# Side-chain swaps in a minibinder against dihydrofolate reductase

A phenylalanine in a loop near the target's C-terminus was the landmark of this site, flanked by hydrophobic side chains from nearby strands and a helix. The target was dihydrofolate reductase from Alphaproteobacteria, and the design was a 91-residue minibinder.

Target sequence: MTKVAVWCRHQNDNIIGIGPHIPWHISSDFKRFRRITEGQNIVAGEKTYESFPNRTLPNRKIYVLTLNKNYEVSDKENHFVVSDINNFQEFEQDLYISGGATIYKLFMNKHEKLMPDIVVDSMYKGEINPDLKGDKIDISECIEIMSKKYFKISSDYEEDNITTTVWVKKGDFVEQSVLKRIILAIENKGAVR

Starting binder: MSNKNLSIPEQKKEVLKLIKQLELFMGEKPVPENFGEQILDYFGIDPDSPLGKELSKFFNDFKEKNPEIKKKKGKVKLKELFKALKEFLKK

Predicted starting complex, target first:
Amino acid sequence: MTKVAVWCRHQNDNIIGIGPHIPWHISSDFKRFRRITEGQNIVAGEKTYESFPNRTLPNRKIYVLTLNKNYEVSDKENHFVVSDINNFQEFEQDLYISGGATIYKLFMNKHEKLMPDIVVDSMYKGEINPDLKGDKIDISECIEIMSKKYFKISSDYEEDNITTTVWVKKGDFVEQSVLKRIILAIENKGAVR
Amino acid sequence: MSNKNLSIPEQKKEVLKLIKQLELFMGEKPVPENFGEQILDYFGIDPDSPLGKELSKFFNDFKEKNPEIKKKKGKVKLKELFKALKEFLKK
């Protein structure tokens, strides 16, 4: 089982949200996320799940990690409620950790056996919408762990003021077919027709 | 590779796996000036361990044989370093 964290953060401050909002609207960011996760299993919190168009992503299974055991999913065949993160220790399929901040922190820092093998780090270099209201939500703890325990194995991939890089956990061999697929998903989008 | 319970032969087998991973992305890239430190860090090997000292000697010897690496004009690709490293680890 390969675990992959996928995020897009603001440069320098590592913000991924302001209140309930994603602080930028860049179509290439969501398109990259869709290519990376196509046909895969996703784990996300409630707010991230609710941010998906129509609360779904085609051809993907979605695991909503929440303490609310009665949380209602929009597709009972392909979406599942998980109330205990340790249930993923028995998981045999590849898992794409898709946020938000609490979910990233749980996998990156609170559960060593579930620590991602691969991090896809997208860094948005533009300005945050100044009109957004709410608490700033960041993943600086995760970025610190990434800088210490992961090795950047890819070139910088630039698209729409976003730099994307791929990081692998130091000293660990990861499944090469997964790593190749992720790199191809990132590189092919960088080639504009 | 931070697992202190592995024997040196077992550590060398794990390093050989990690070389294959590096070759996937970096084989055609030029060897960087500080490649020894970066590669040991990637392997998760303490430079002061028995294997770390052995690898550091290998990297220094490779750098001496390929002085153009220090000039950043090197035509030496990482795949050449990895080939030599694999041979070194098998002895």

All structures and outcomes here were computed rather than measured, and real binding may differ.

At the start, binder helix 1 lay against that phenylalanine, F173, and extended over target I153, L179 and I183. Binder helix 2 met target F151, V168, K170 and G171. Each step made one swap in the current lead, the best design up to that point.

Step 1. The swap was K to F at position 17, in helix 1, where the lysine had rested against target F173. It was predicted to destabilize the complex. The variant could not be placed on the target with confidence. A rigid ring may have fitted poorly where a flexible chain had lain.

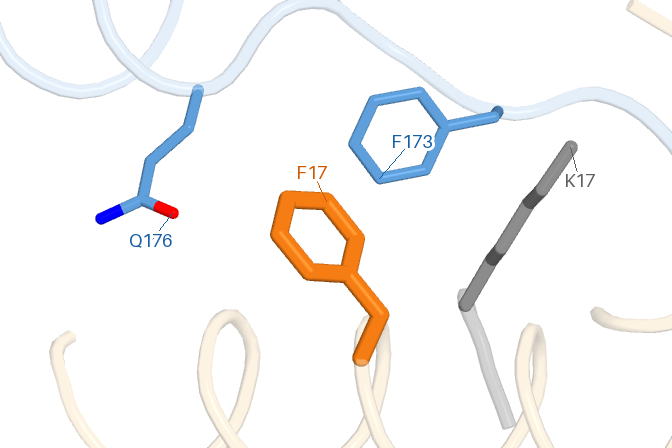
K to F at binder position 17, with the old side chain in gray, the new one in orange, and target F173 and Q176 in blue. Only one of the repeated predictions is pictured each time, with dashes for its possible hydrogen bonds; the text goes by what most predictions agree on, which may be fewer bonds.

Step 2. Q to V at position 21 replaced a helix 1 glutamine that touched target I153, F173 and L179 and hydrogen-bonded to Q176 and the V174 backbone. In the prediction, this seemed to hurt binding. No reliable pose emerged, plausibly because valine is shorter and its side chain cannot form hydrogen bonds.

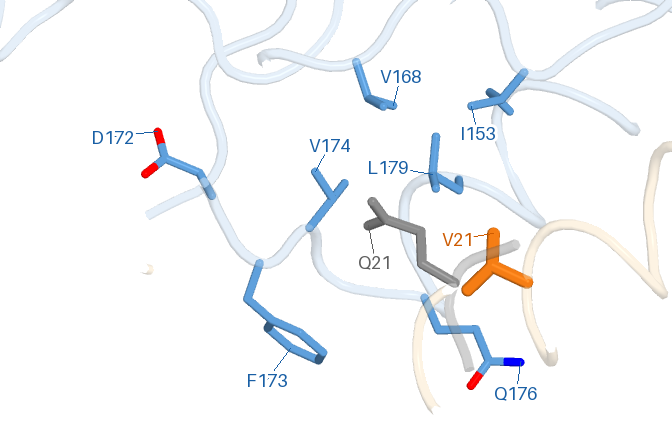
Q to V at binder position 21, among target I153, F173, V174, Q176 and L179.

Step 3. Y to Q at position 42 changed a helix 2 residue that lay against target F151 and V168 and shared a backbone-to-backbone hydrogen bond with G171. The prediction flagged a possible affinity loss. The binding geometry became uncertain, which suggested that a polar amide was a poor partner for this hydrophobic patch.

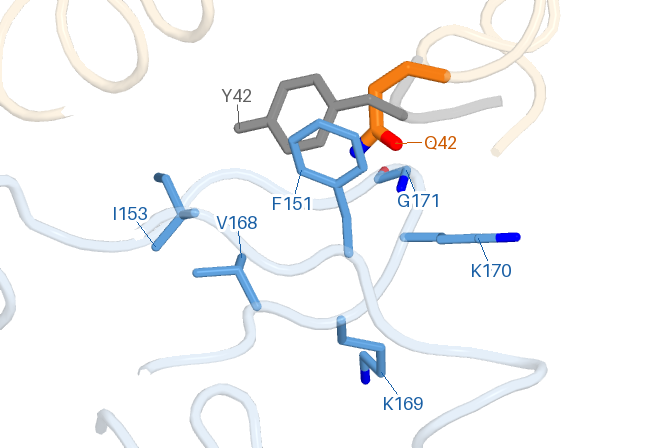
Y to Q at binder position 42, near target F151, V168, K170 and G171.

Step 4. G to N at position 44 added a side chain in a binder loop, where glycine had only grazed target G171. Predicted binding was judged better than the current lead's, and the swap was kept. The asparagine brushed target K170 and G171, while binder Y42 lost its contact with target V168. Such light contacts did not clearly explain the gain, though a small polar group may have suited the edge of this charged loop.

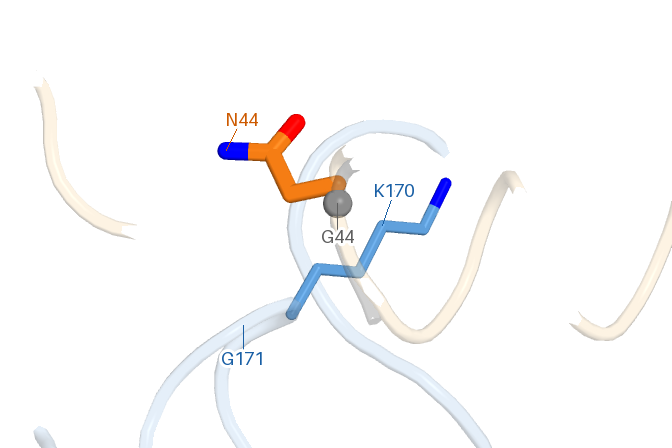
G to N at binder position 44, beside target K170 and G171.

Step 5. F to Y at position 25 added a hydroxyl to the helix 1 ring that sat on target I153, L179 and I183. The prediction placed the variant above the current lead, and it was carried forward. Tyrosine kept the same partners, and binder L24 came away from target K180. The hydroxyl may have suited a partly exposed edge of the patch, but no new hydrogen bond to the target appeared.

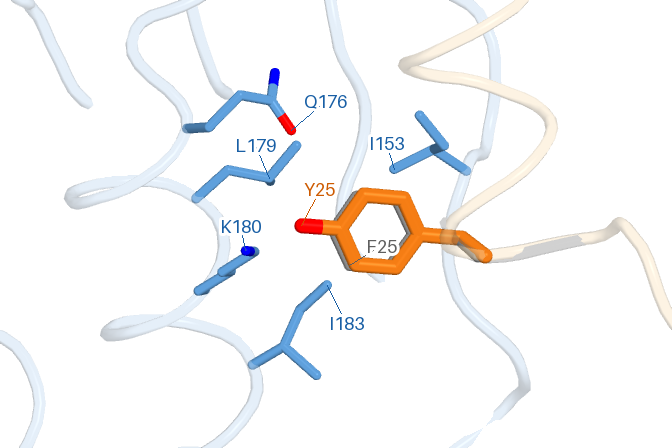
F to Y at binder position 25, with target I153, L179, K180 and I183.

Step 6. Y to I at position 42 replaced the ring on target F151 with a branched aliphatic group. The modelled complex was about as stable as before, so the tyrosine stayed. Isoleucine preserved the F151 contact and the backbone bond to target G171. Elsewhere, binder Q21 lost its contact with target I153 and its bond to the D172 backbone, and binder M26 left target F151. Taken with step 3, this suggested that hydrophobicity mattered more here than aromaticity.

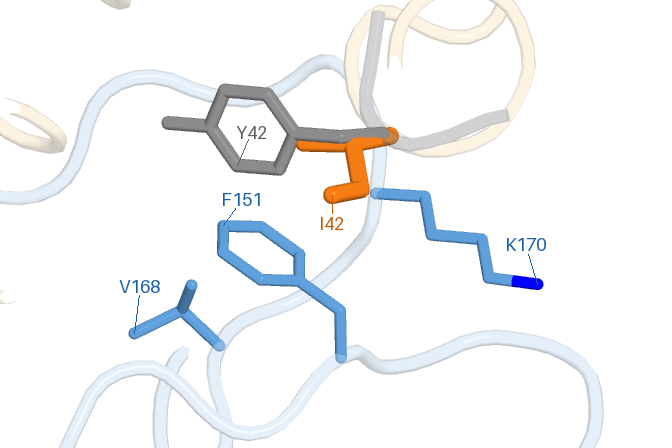
Y to I at binder position 42, near target F151, V168 and K170.

Step 7. L to Y at position 18 enlarged a helix 1 residue nestled against target G171, D172 and F173. This seemed to hurt predicted binding badly. The variant had no dependable placement, perhaps because the target loop ran too close to leave room for a tyrosine ring.

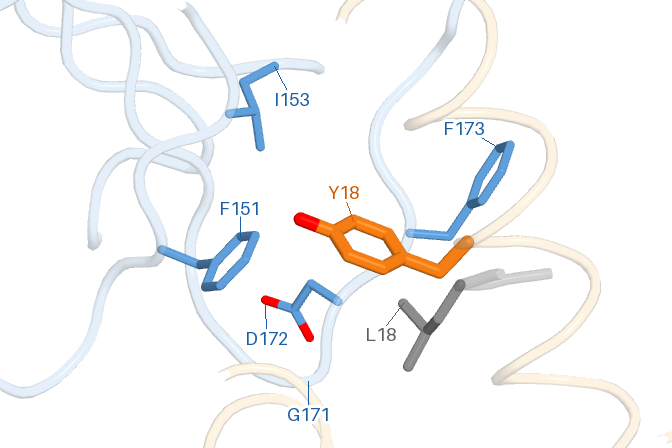
L to Y at binder position 18, with target G171, D172 and F173.

Step 8. D to L at position 41 removed a helix 2 carboxylate that formed a salt bridge with target K170. A possible large loss of affinity was predicted, and no trustworthy pose was found. Leucine is similar in shape to aspartate but uncharged, so the missing charge pair was the likely cause.

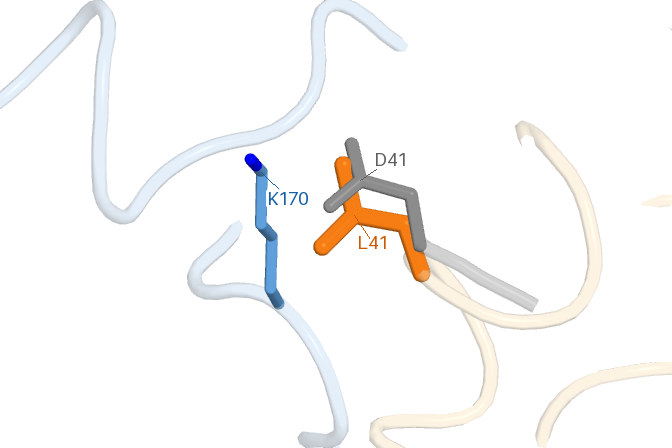
D to L at binder position 41, beside target K170, with the variant laid onto the earlier design's pose.

Step 9. K to Y at position 29 altered a binder loop residue that, in the current lead, made only glancing contact with target S155. Predicted binding was judged far worse. The binder's position became uncertain, and so faint a contact did not account for that. The lysine's charge or flexibility may have mattered.

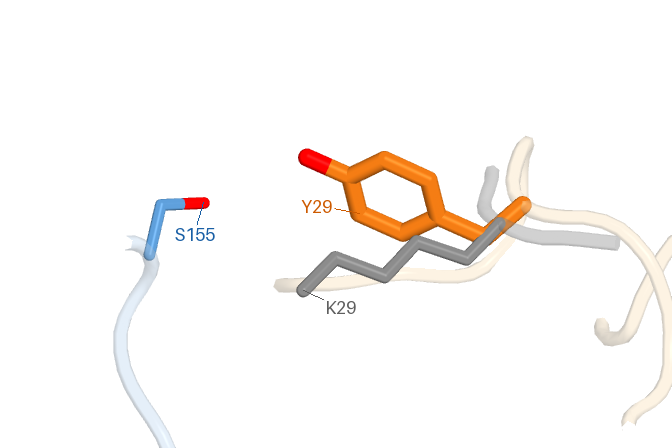
K to Y at binder position 29, near target S155, with the variant superimposed on the earlier design's pose.

Step 10. M to F at position 26 put a ring in helix 1 where methionine had leaned on target F151. The prediction placed it about level with the current lead, and it was not adopted. Phenylalanine reached both F151 and I153 on the target, while binder Q21 lost touch with I153. The gain and loss may have cancelled.

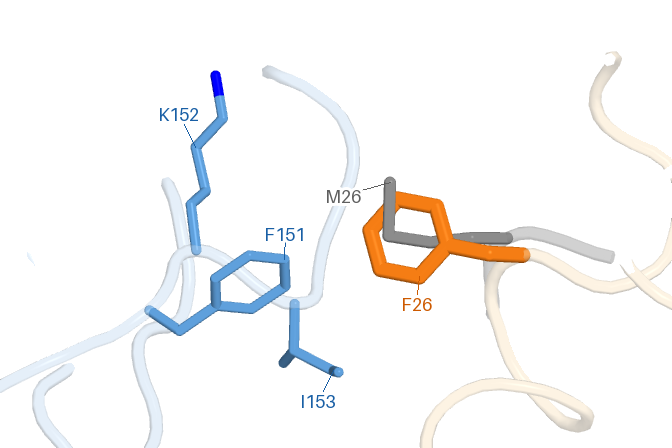
M to F at binder position 26, with target F151, K152 and I153.

Step 11. K to L at position 17 again replaced the lysine lying on target F173. The swap was predicted to stabilize the complex and joined the current lead. Leucine held the F173 contact, and binder K29 regained a hydrogen bond to target S155 that it had made in the starting design. Leucine probably offered the ring a nonpolar surface without lysine's charge or phenylalanine's bulk.

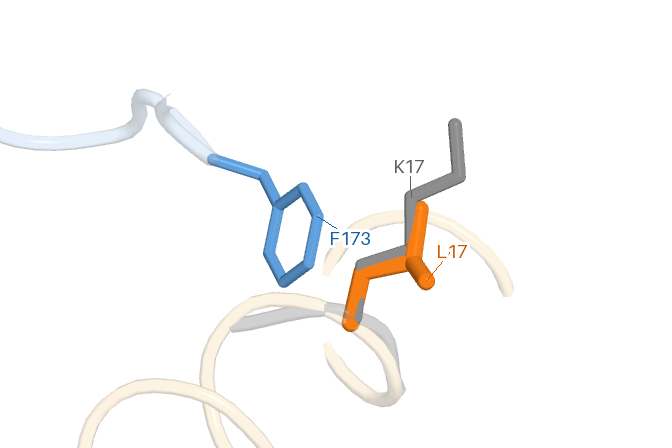
K to L at binder position 17, beside target F173.

Step 12. K to A at position 20 trimmed a helix 1 lysine that had no lasting contact with the target. Computed binding seemed to suffer greatly, and the variant found no convincing pose. Direct contacts did not explain this. An effect on the binder's own structure or charge balance was possible.

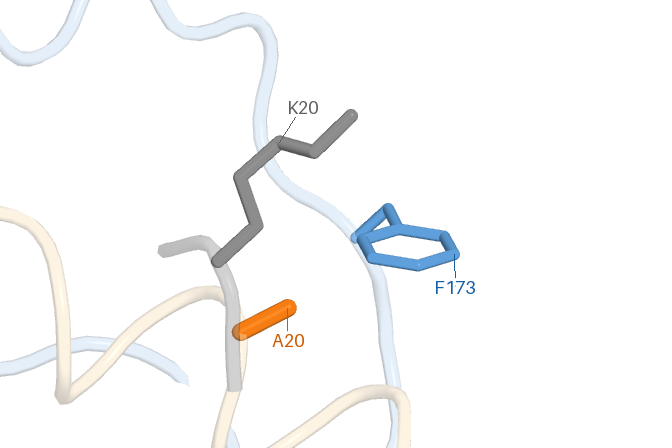
K to A at binder position 20, with target F173.

Step 13. Q to D at position 21 changed the glutamine that now touched target I153 and F173 and hydrogen-bonded to Q176 and the backbones of D172 and V174. The prediction flagged a possible steep drop in affinity. No bound arrangement could be assigned with confidence. Like valine, aspartate lacks glutamine's reach and its hydrogen-bond donor, and its negative charge may also have been unwelcome near target D172.

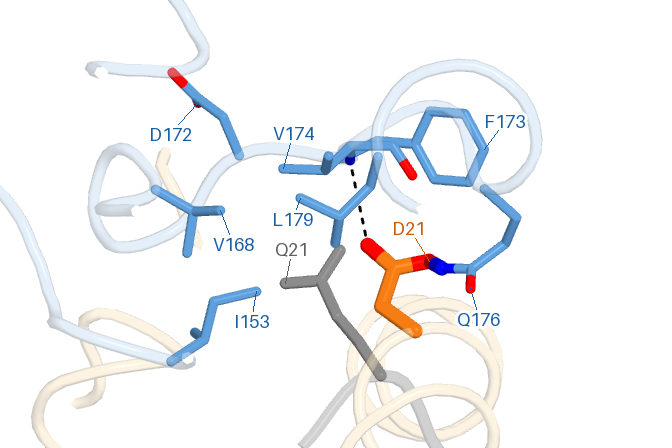
Q to D at binder position 21, among target I153, D172, F173, V174 and Q176.

Step 14. L to I at position 17 exchanged the leucine on target F173 for its isomer. Modelled binding was judged worse, and leucine stayed. Isoleucine still met F173, and binder L24 picked up target Q176, so the contacts gave no clear cause. Branching next to the backbone may have suited the helix or the fit against the ring less well.

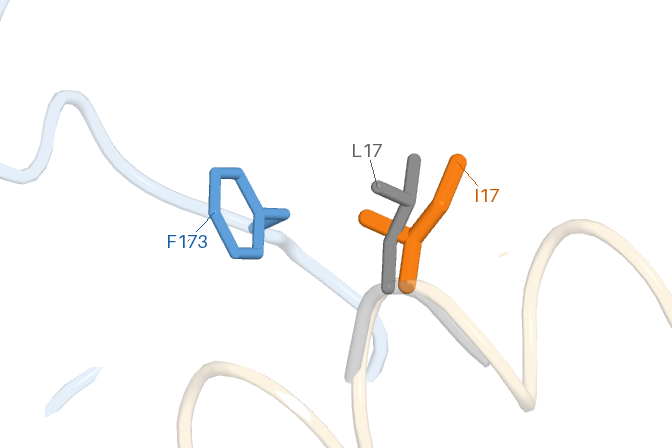
L to I at binder position 17, beside target F173.

Step 15. K to L at position 29 replaced the loop lysine, now hydrogen-bonded to target S155. The prediction put this variant far below the current lead. Leucine made no persistent contact with the target. The lost bond may have contributed, but tyrosine had also fared badly when that bond was absent, so a need for a charged, flexible residue fitted both results better.

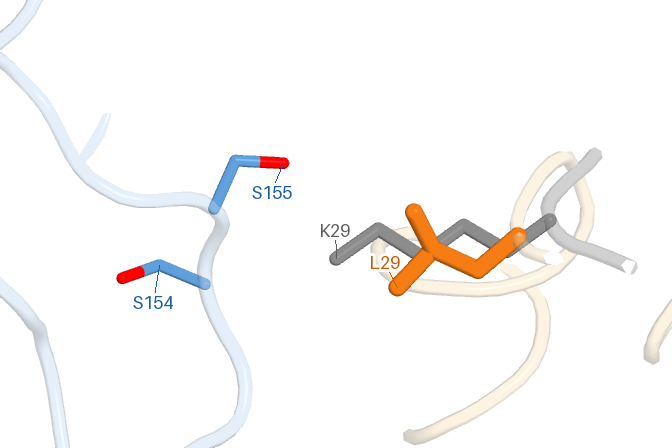
K to L at binder position 29, near target S154 and S155.

Step 16. I to L at position 45 reshaped a binder loop residue with no regular partner on the target. The swap was predicted to make the complex more stable and was retained. Leucine had no such partner either, which left the gain unexplained by contacts. It may have helped settle the loop next to binder D41, Y42 and N44.

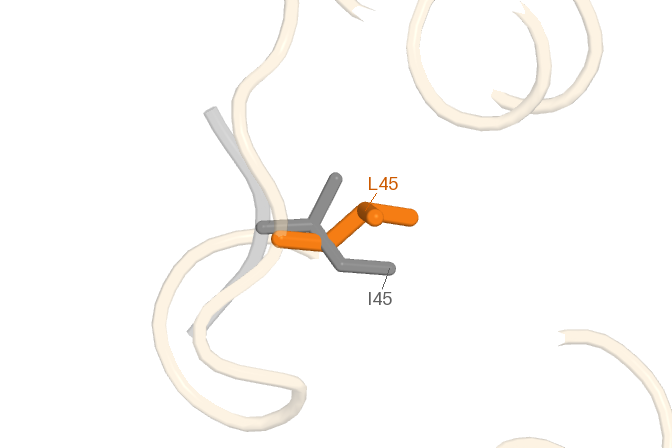
I to L at binder position 45, with no target residue close enough to be drawn.

Step 17. Y to F at position 25 restored the original ring against target I153, L179 and I183. This seemed to weaken predicted binding, so tyrosine remained. Phenylalanine kept those partners and even added target K180. The result agreed with step 5 and suggested that the hydroxyl helped in a way the contacts did not show.

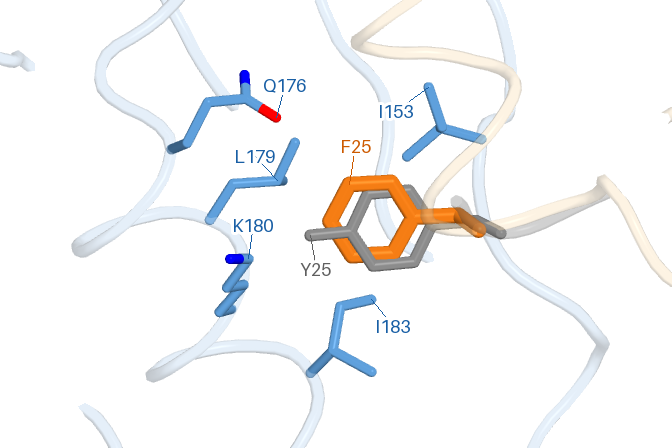
Y to F at binder position 25, with target I153, L179, K180 and I183.

The best design overall came from step 16. It carried K to L at position 17, F to Y at position 25, G to N at position 44 and I to L at position 45. Its predicted binding was far better than the starting design's, and its interface was modelled with confidence.

Final binder: MSNKNLSIPEQKKEVLLLIKQLELYMGEKPVPENFGEQILDYFNLDPDSPLGKELSKFFNDFKEKNPEIKKKKGKVKLKELFKALKEFLKK

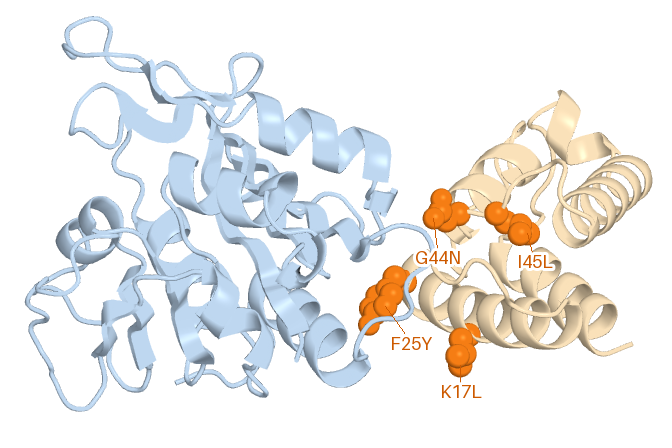
The whole final complex, with the target in pale blue, the binder in pale orange and the side chains that differ from the start as orange spheres.

The predictions favored a binder whose helix 1 fitted closely around target F173. Leucine was preferred at binder positions 17 and 18, where the aromatic rings tried did poorly, and isoleucine at 17 also fell short of leucine. Glutamine at 21 supplied a long, neutral amide that bonded to target Q176 and the D172 and V174 backbones. Tyrosine at 25 was favored over phenylalanine on target I153, L179 and I183. Binder L22 lay on target F151 and I153, and the backbone of binder M1 bonded to target G171, though neither binder residue was varied.

Around helix 2, the predictions favored aspartate at 41 to pair with target K170, a hydrophobic side chain at 42 to cover target F151, asparagine at 44 against K170, and leucine at 45. They disfavored shortening the side chain at 21, removing the charge at 41 and placing a polar amide at 42. They also favored keeping the binder's lysines at 20 and 29: neither was among the final interface contacts, yet every replacement tried brought a large predicted loss.